The target is an antibiotic biosynthesis monooxygenase from Pseudomonadota: MRIAQLVIDPAQLAAYHAAVKEEMADSVRLEPGVLSIYSVAEKDHPNRLHFFEIYADDAAYRSHIASAHFQKYVKATQSMIMSRVLIETEPVQLSTQTGR

The starting binder is an antibody Fv, made of heavy-chain and light-chain variable domains: VH: QVQLQQSDAELVKPGASVKISCKASGYSIYGYFLHWVKQKPEQGLEWIGYIAEYLDEIKYNEKFKGKATLTADKSSSTAYMQLNSLTSEDSAVYFCKMLPRLYWGQGTTLTVSS VL: DIVMTQSQKFMSTSLGNRVSVTCKASQNVDNHVAWFQQKPGQSPKTLIYSANTRYSGVPDRFTGSGSGTDFTLTINNVQSEDLAEYFCQQNYDLTLTFGGGTKLEIK

In silico complex, binder last:
Amino acid sequence: MRIAQLVIDPAQLAAYHAAVKEEMADSVRLEPGVLSIYSVAEKDHPNRLHFFEIYADDAAYRSHIASAHFQKYVKATQSMIMSRVLIETEPVQLSTQTGR
Amino acid sequence: QVQLQQSDAELVKPGASVKISCKASGYSIYGYFLHWVKQKPEQGLEWIGYIAEYLDEIKYNEKFKGKATLTADKSSSTAYMQLNSLTSEDSAVYFCKMLPRLYWGQGTTLTVSS
Amino acid sequence: DIVMTQSQKFMSTSLGNRVSVTCKASQNVDNHVAWFQQKPGQSPKTLIYSANTRYSGVPDRFTGSGSGTDFTLTINNVQSEDLAEYFCQQNYDLTLTFGGGTKLEIK
């Protein structure tokens, strides 16, 4: 599991949302090894985004970062991101309701 | 204020190697692209390459393959560029540049004198 | 390789005037163009990114415009501290290429 914490240039927030939504949708649709990806913004700081990403294994992650849709996202957004903190994690508990 | 601190100017002889450093103060370089750029006195800016540790990726301008070697040390938040087999053509100011933060280092002057 | 061309190497103007620095890309780079100011003996300083967005702390007399292949940096009400060289840069494909620079002289 990986966590990303981004600070987005407020002047480009709408453009960033469009780019990241496309990338996240393509990742789930095209990559069976991308098990779940979520992004949320802080209510009091809408340009501060938190990502939660679950990959089947390290090979799935490497395939994801090499994908055309991820590379398109990187190229489109590299000047919109003011800060990026990436955290590799081990799951303690991952739970979801059945049928959701 | 300088957000990327580069190592001091170097005066070296032809055939030597040099390693230039670029240190981020108070933040990690992990998650960023660290670019290196060459500027000769009467010429423009020339891109050397980048290192992006979080993607396990290093990319070189074809012109600098074999000349430059890019590395980084996450624990010290420092990127490095080694230049090999130096000639007078390598005399320049070298900058590191960070993306997405758009920071420039202050530059490191390299003089290769025979 | 994407070539960035600044056709004017030198420009001369007077205080208070408007000046425009142009930059042409050899292929479409969308809005992935930045402009930098460099004074003698200093590192470049970011003025504009994403073609038209001012970097933090940059005076509003600096404006960027254009998309695709044709880009312009406009300096309104030129000040004495604007004596510098100005470069465009593309980052469309994660590589960087730079224009040859335009030196602005102020009479």

The site on the target runs from a helical surface bearing I65, F70, Q71, V74 and K75, through a loop containing Q78, S79 and I81, into a strand bearing M82, S83, R84 and L86. A second loop contributes D9, A11 and Q12. Residues are numbered sequentially along each chain, without an antibody numbering scheme.

Nothing here has been measured in the laboratory: the structures and the effects on binding are all computed predictions. Each variant is made from, and compared with, the best design so far, called the template. The first template is the starting Fv, which cannot be placed on the target with confidence.

## Variant 1: Heavy-chain 32

Heavy-chain Y32R, in CDR-H1, is predicted to bind worse. It trades an aromatic ring for a flexible, positively charged side chain. Neither design has a reliable pose, so contacts cannot explain the difference.

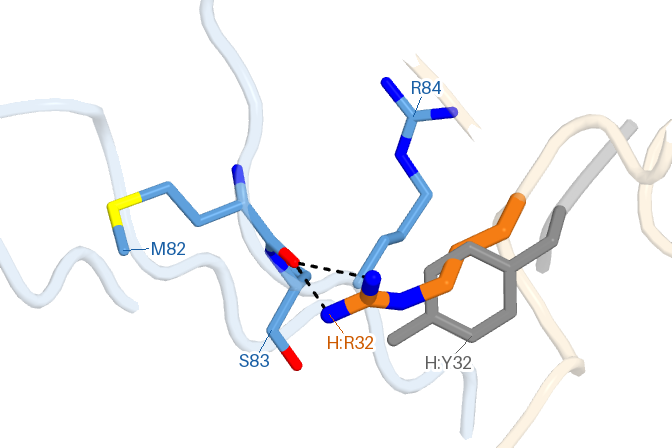
Heavy-chain Y32R near target M82, S83 and R84, with the old side chain gray, the new one orange and target residues blue. These views use one predicted model apiece and draw its polar contacts as dashes; the text follows the consensus of the predictions, so the two can differ.

## Variant 2: Light-chain 94

With light-chain L94E, in CDR-L3, predicted binding is reduced. A carboxylate replaces a hydrophobic side chain, but there is again no dependable interface to interpret. The starting Fv remains the template.

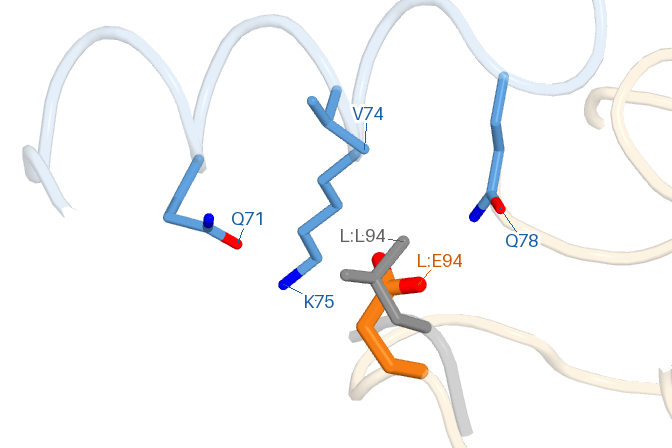
Light-chain L94E near target Q71, V74, K75 and Q78.

## Variant 3: Both CDR3 loops

Heavy-chain R101M and light-chain N91Y together are predicted to boost binding, and this variant becomes the template. A defined pose now emerges. Both new residues rest against target S79, and the tyrosine's backbone forms a hydrogen bond with target Q78. Uncharged side chains with ample nonpolar surface may suit this loop, although neither substitution can be credited separately.

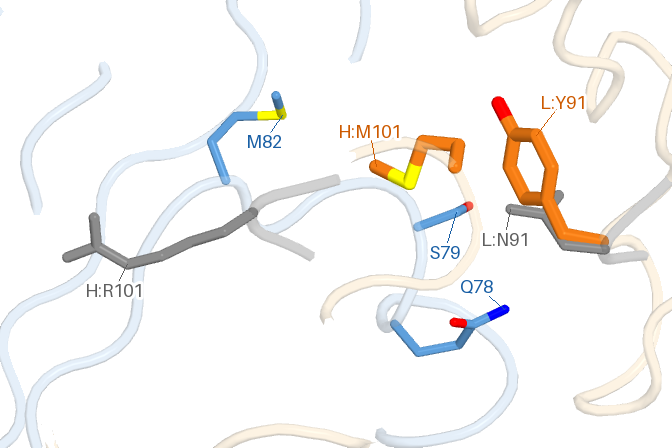
Light-chain N91Y and heavy-chain R101M near target Q78, S79 and M82, with the old binder laid onto the new pose.

## Variant 4: Light-chain 50

Light-chain S50M, in CDR-L2, is predicted to bind much more weakly. The template's serine makes a hydrogen bond to target Q12, whereas the variant has no convincing pose. Methionine lacks the hydroxyl and is considerably longer, so it probably removes that bond and may also crowd the target.

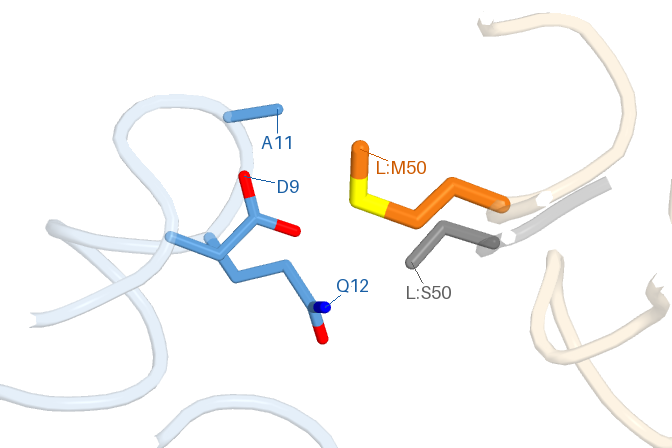
Light-chain S50M beside target D9, A11 and Q12.

## Variant 5: Four loops

Combining heavy-chain Y30F and L99F with light-chain S50A and Y91V is predicted to be very harmful. In the template, heavy-chain Y30 lies against target L86 and heavy-chain L99 against target M82. Light-chain S50 bonds to target Q12, and light-chain Y91 engages target Q78 and S79. The substitutions strip hydroxyls and redistribute aromatic bulk, and the pose becomes uncertain. The blame cannot be divided among them.

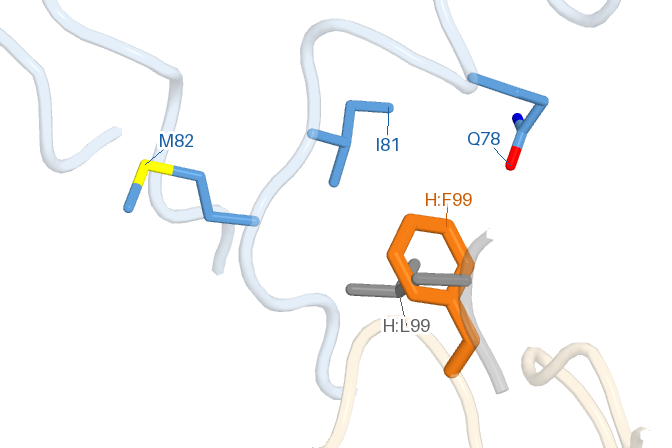
Heavy-chain L99F near target Q78, I81 and M82.

## Variant 6: Heavy-chain 101 and 102

When heavy-chain M101R and L102H are made in CDR-H3, predicted binding is sharply reduced. The methionine packs against target S79 and the leucine against target M82, but with their replacements the Fv has no reliable placement. A charged residue beside a polar one plausibly suits this packing role poorly.

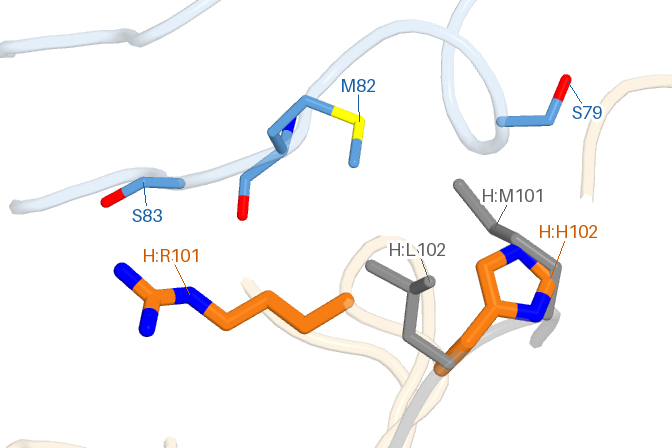
Heavy-chain M101R and L102H near target S79, M82 and S83, with the variant laid onto the template's pose.

## Variant 7: Heavy-chain 54

Heavy-chain Y54W, in CDR-H2, is predicted to bind more tightly and is carried forward. Tyrosine contacts target R84 and L86 and forms a hydrogen bond with the arginine. Tryptophan gives up that bond but keeps both packing contacts and also reaches target F70. The larger ring thus spans strand and helix, which appears to outweigh the lost bond. Elsewhere, the backbone of light-chain D93 gains a hydrogen bond to target Q78.

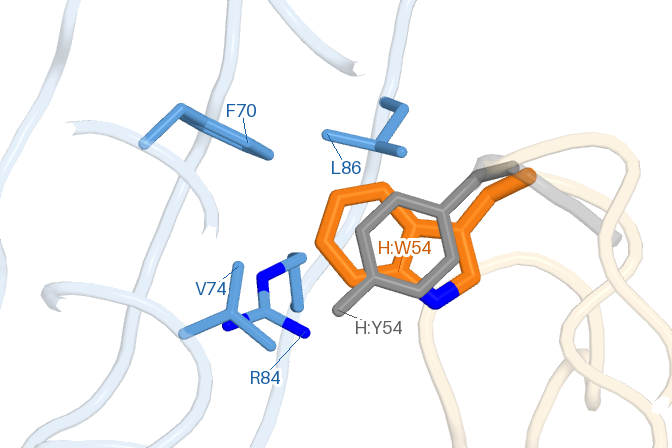
Heavy-chain Y54W among target F70, V74, R84 and L86.

## Variant 8: CDR-H2, CDR-H3 and CDR-L3

The variant carrying heavy-chain L55V, L99V and P100Q with light-chain L94Y is predicted to bind far worse. In the template, heavy-chain L55 covers target I65 and F70, while heavy-chain L99 only grazes the target. Heavy-chain P100 and light-chain L94 both meet target Q78. Shorter valines might fail to reach their partners, and removing proline might loosen CDR-H3, but the variant offers no trustworthy pose for checking either idea.

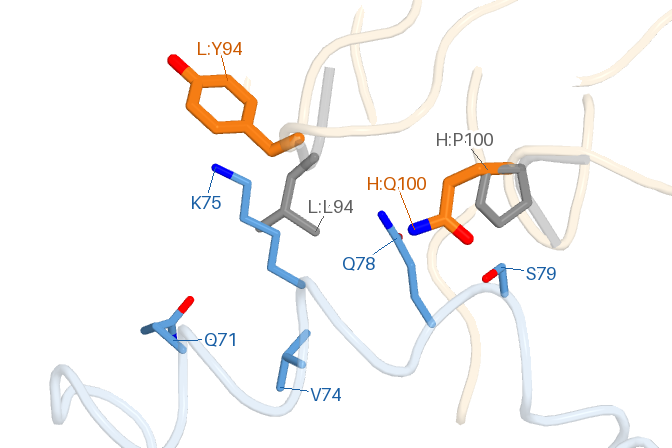
Heavy-chain P100Q and light-chain L94Y near target V74, K75 and Q78, with the variant laid onto the template's pose.

## Variant 9: CDR-H1, CDR-H2 and CDR-L3

Heavy-chain Y30F and L55G, together with light-chain Y91R and Y92E, are predicted to diminish binding greatly. Glycine removes the side chain that covers target I65 and F70. In the light chain, charges replace one ring that rests on target S79 and another that brushes target K75. Either loss of packing could explain why the pose is no longer well defined.

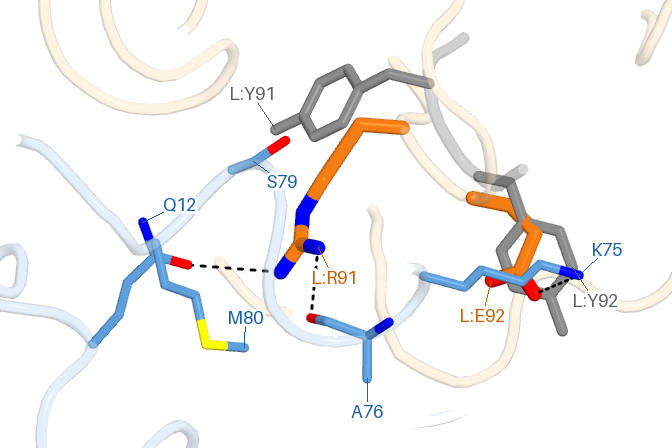
Light-chain Y91R and Y92E near target Q12, K75, A76 and S79.

## Variant 10: CDR-H1, CDR-H3 and CDR-L3

With heavy-chain Y27F, Y32F and L102W plus light-chain Y92P, predicted binding is reduced. The pose survives, so the changes can be examined. Heavy-chain F32 lies against target M82 and S83 but, lacking a hydroxyl, loses the tyrosine's hydrogen bonds to target S83 and the backbone of target R84. Heavy-chain W102 abandons the leucine's contact with target M82 and only skims target S79.

The other two positions have little contact before or after. Heavy-chain P100 gains packing against target I81 and M82, apparently too little to compensate.

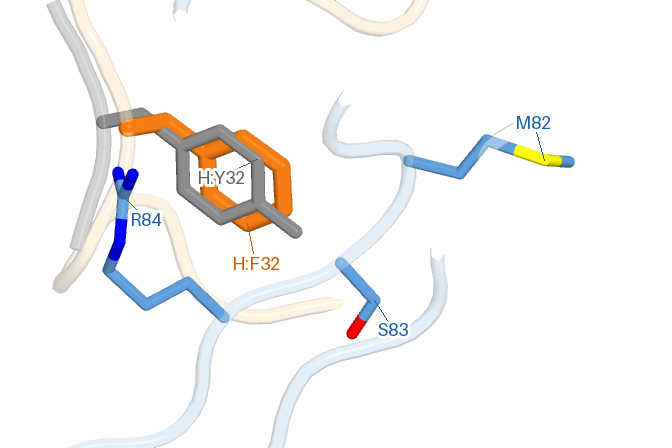
Heavy-chain Y32F beside target M82, S83 and R84.

## Variant 11: CDR-H3 and CDR-L3

Heavy-chain Y103F combined with light-chain Y91W, D93V and L94I is predicted to bind much worse. Heavy-chain Y103 is peripheral in the template, but the three light-chain residues engage target Q78 or S79. Reshaping them together may spoil the fit to that loop, although the variant cannot be positioned well enough to tell.

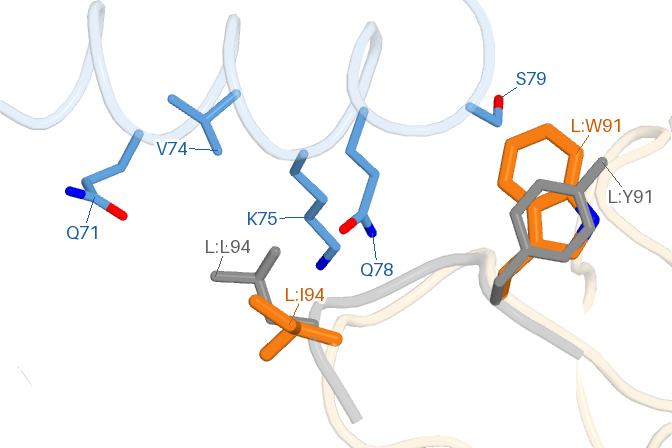
Light-chain Y91W and L94I near target V74, Q78 and S79, with the variant laid onto the template's pose.

## Variant 12: Heavy-chain 33

Heavy-chain F33Y, in CDR-H1, is predicted to be severely harmful. Phenylalanine sits against target V74, and adding a single hydroxyl leaves the complex without a credible pose. A likely reason is that the ring occupies a snug, nonpolar space with no room or partner for that group.

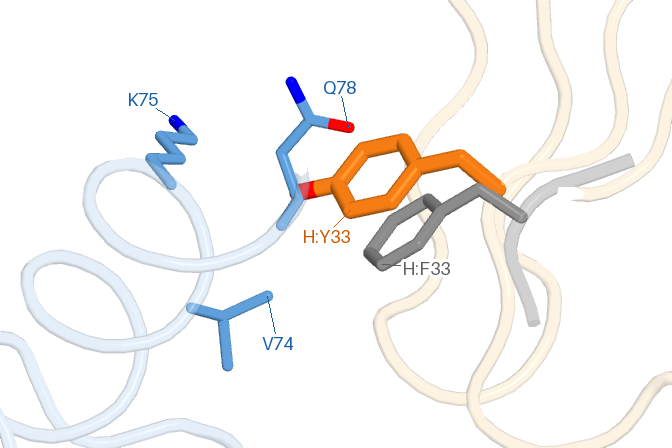
Heavy-chain F33Y near target V74, K75 and Q78.

## Variant 13: Heavy-chain 54 and 99

The heavy-chain pair W54Y and L99T is predicted to diminish binding. It removes the tryptophan spanning target F70, R84 and L86, along with a leucine lightly touching target Q78, I81 and M82, and the pose becomes uncertain. Variant 3 holds a pose and differs from this one only at heavy-chain 99, suggesting that the smaller, polar threonine contributes to the loss.

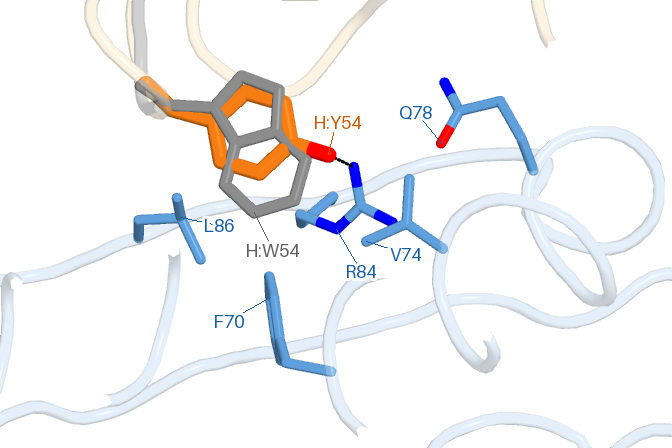
Heavy-chain W54Y among target F70, V74, R84 and L86.

## Variant 14: Heavy-chain 57

Heavy-chain E57Q, in CDR-H2, is predicted to be helpful and joins the template. Glutamate makes no lasting contact with the target, whereas glutamine forms a hydrogen bond with target Q71. The side chains are similar in size, but the neutral amide can donate as well as accept hydrogen bonds, which may explain the gain. Heavy-chain Y32 also picks up packing against target R84, while light-chain D93 loses its backbone bond to target Q78.

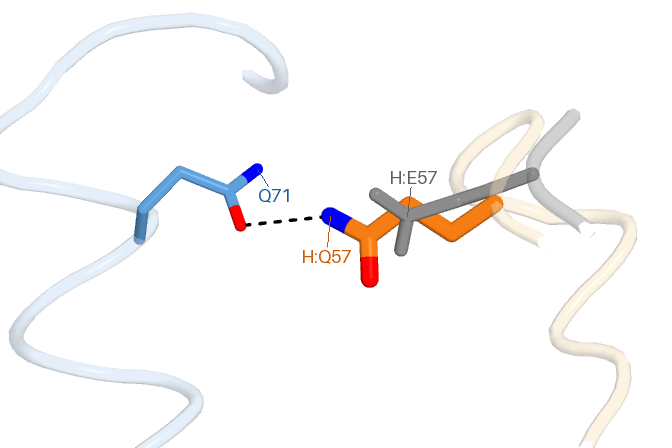
Heavy-chain E57Q beside target Q71.

## Variant 15: Heavy-chain 100

Heavy-chain P100N, in CDR-H3, is predicted to bind more weakly. Asparagine settles against target Q78, which proline only grazes in this template, but light-chain L94 loses its own contact with that residue. One contact is exchanged for another, possibly at the added cost of proline's restraint on the loop.

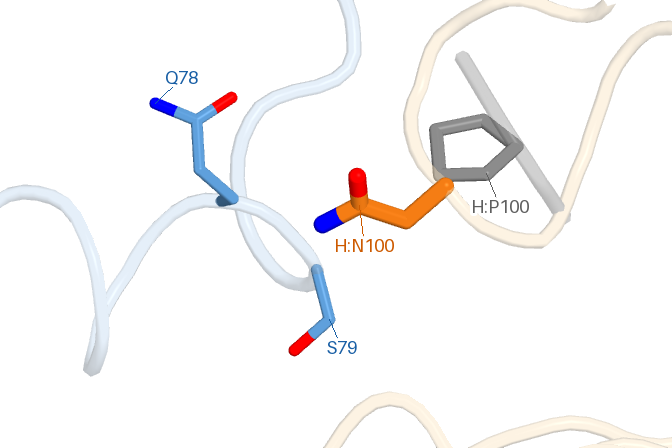
Heavy-chain P100N near target Q78 and S79.

## Variant 16: Light-chain 94

Light-chain L94F is predicted to be harmful, so variant 14 remains the template. Locally it looks attractive: leucine meets only target Q78, while phenylalanine also covers target V74 and K75. Heavy-chain P100 gains contacts with target Q78 and I81, and light-chain S50 bonds to target S79. However, heavy-chain L99 and L102 lose their packing against target M82, as does heavy-chain M101 against target S79. The larger ring seems to gain its contacts at the expense of CDR-H3.

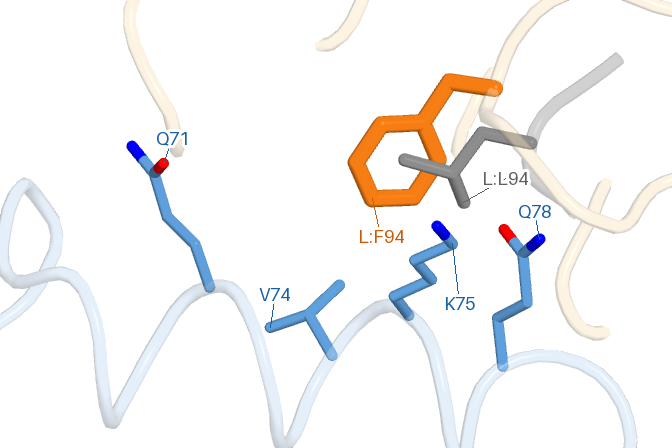
Light-chain L94F beside target Q71, V74, K75 and Q78.

## Variant 17: Two positions in each chain

With heavy-chain G31P and L102F plus light-chain T53L and L94F, predicted binding is improved, and all four enter the template. In CDR-H1, proline keeps glycine's backbone hydrogen bond to target R84 and adds packing against target R84 and L86. Heavy-chain F102 rests on target S79, where leucine met target M82. In CDR-L2, leucine lies against target A11 and Q12, whereas threonine scarcely reached the alanine. Light-chain F94 again covers target V74, K75 and Q78.

Among the wider adjustments, heavy-chain W54 reaches target V74, while heavy-chain Y32 loses its bond to target S83 and heavy-chain L55 and L99 lose some packing. Since light-chain L94F alone is predicted to be harmful, its companions either offset its cost or help accommodate it.

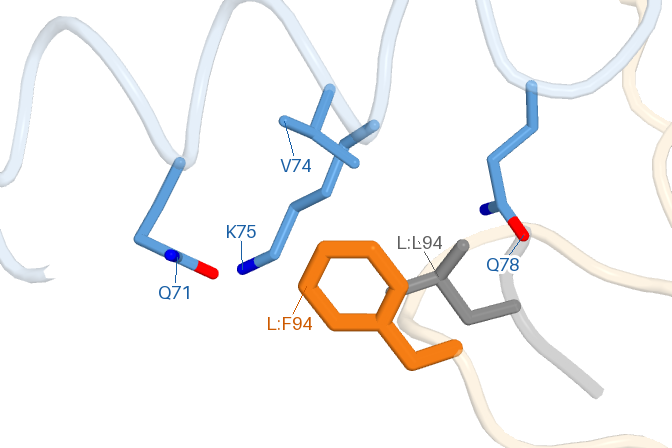
Light-chain L94F near target Q71, V74, K75 and Q78.

## Variant 18: CDR1 and CDR3 of each chain

Heavy-chain F33L and P100A, with light-chain H32G and F94D, are predicted to diminish binding severely. In the template, both phenylalanines contact target V74, the proline meets target I81, and the histidine bonds to the backbone of target K75. The variant has no dependable pose, plausibly because it sheds so much contact surface and brings a charge near the valine. It is not retained.

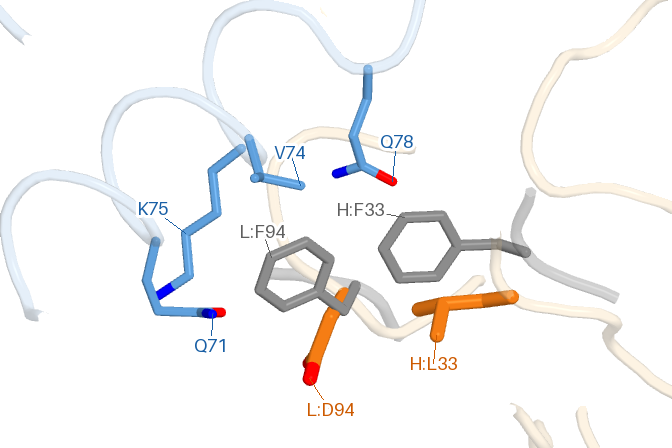
Light-chain F94D and heavy-chain F33L near target V74, K75 and Q78, with the variant laid onto the template's pose.

## The resulting design

Variant 17 is the best overall and is predicted to bind far better than the starting Fv, although its modelled interface carries only moderate confidence. It contains heavy-chain G31P, Y54W, E57Q, R101M and L102F, and light-chain T53L, N91Y and L94F.

Its sequence is: VH: QVQLQQSDAELVKPGASVKISCKASGYSIYPYFLHWVKQKPEQGLEWIGYIAEWLDQIKYNEKFKGKATLTADKSSSTAYMQLNSLTSEDSAVYFCKMLPMFYWGQGTTLTVSS VL: DIVMTQSQKFMSTSLGNRVSVTCKASQNVDNHVAWFQQKPGQSPKTLIYSANLRYSGVPDRFTGSGSGTDFTLTINNVQSEDLAEYFCQQYYDFTLTFGGGTKLEIK

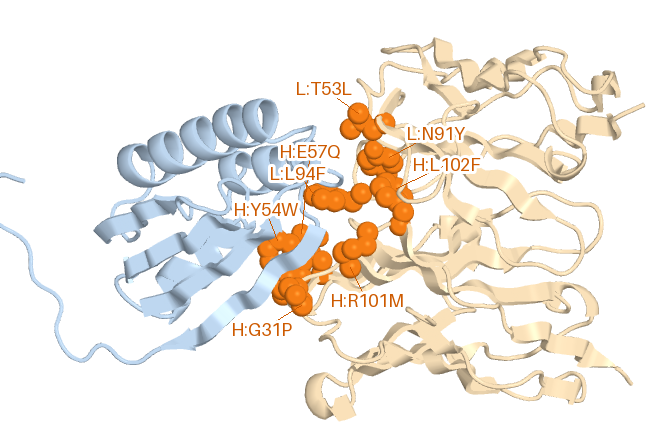
The final complex, with the target pale blue, the binder pale orange and side chains that differ from the start as orange spheres.

## What the target favors

Across the target's helix and strand, the predictions favor broad nonpolar contact. Tryptophan at heavy-chain 54 spans target F70, V74, R84 and L86, supported by heavy-chain Y30, P31, F33 and L55. From target Q78 to M82, they favor uncharged packing residues: heavy-chain P100, M101 and F102 and light-chain Y91, though most of that evidence comes from combined substitutions.

Hydrogen bonds complete the modelled interface. The predictions favor an amide at heavy-chain 57 for target Q71 and a small serine at light-chain 50 for target Q12 and S79. Heavy-chain Y32 and light-chain H32 bond to the target's backbone, while light-chain Y49 and L53 cover the target loop from D9 to Q12.

The predictions argue against a hydroxyl on heavy-chain F33, a long side chain at light-chain 50, and charge where packing is needed, as with arginine at heavy-chain 32 or glutamate at light-chain 94. Added bulk should be judged across the whole interface: phenylalanine at light-chain 94 gains local contacts, yet is part of a predicted improvement only alongside other substitutions.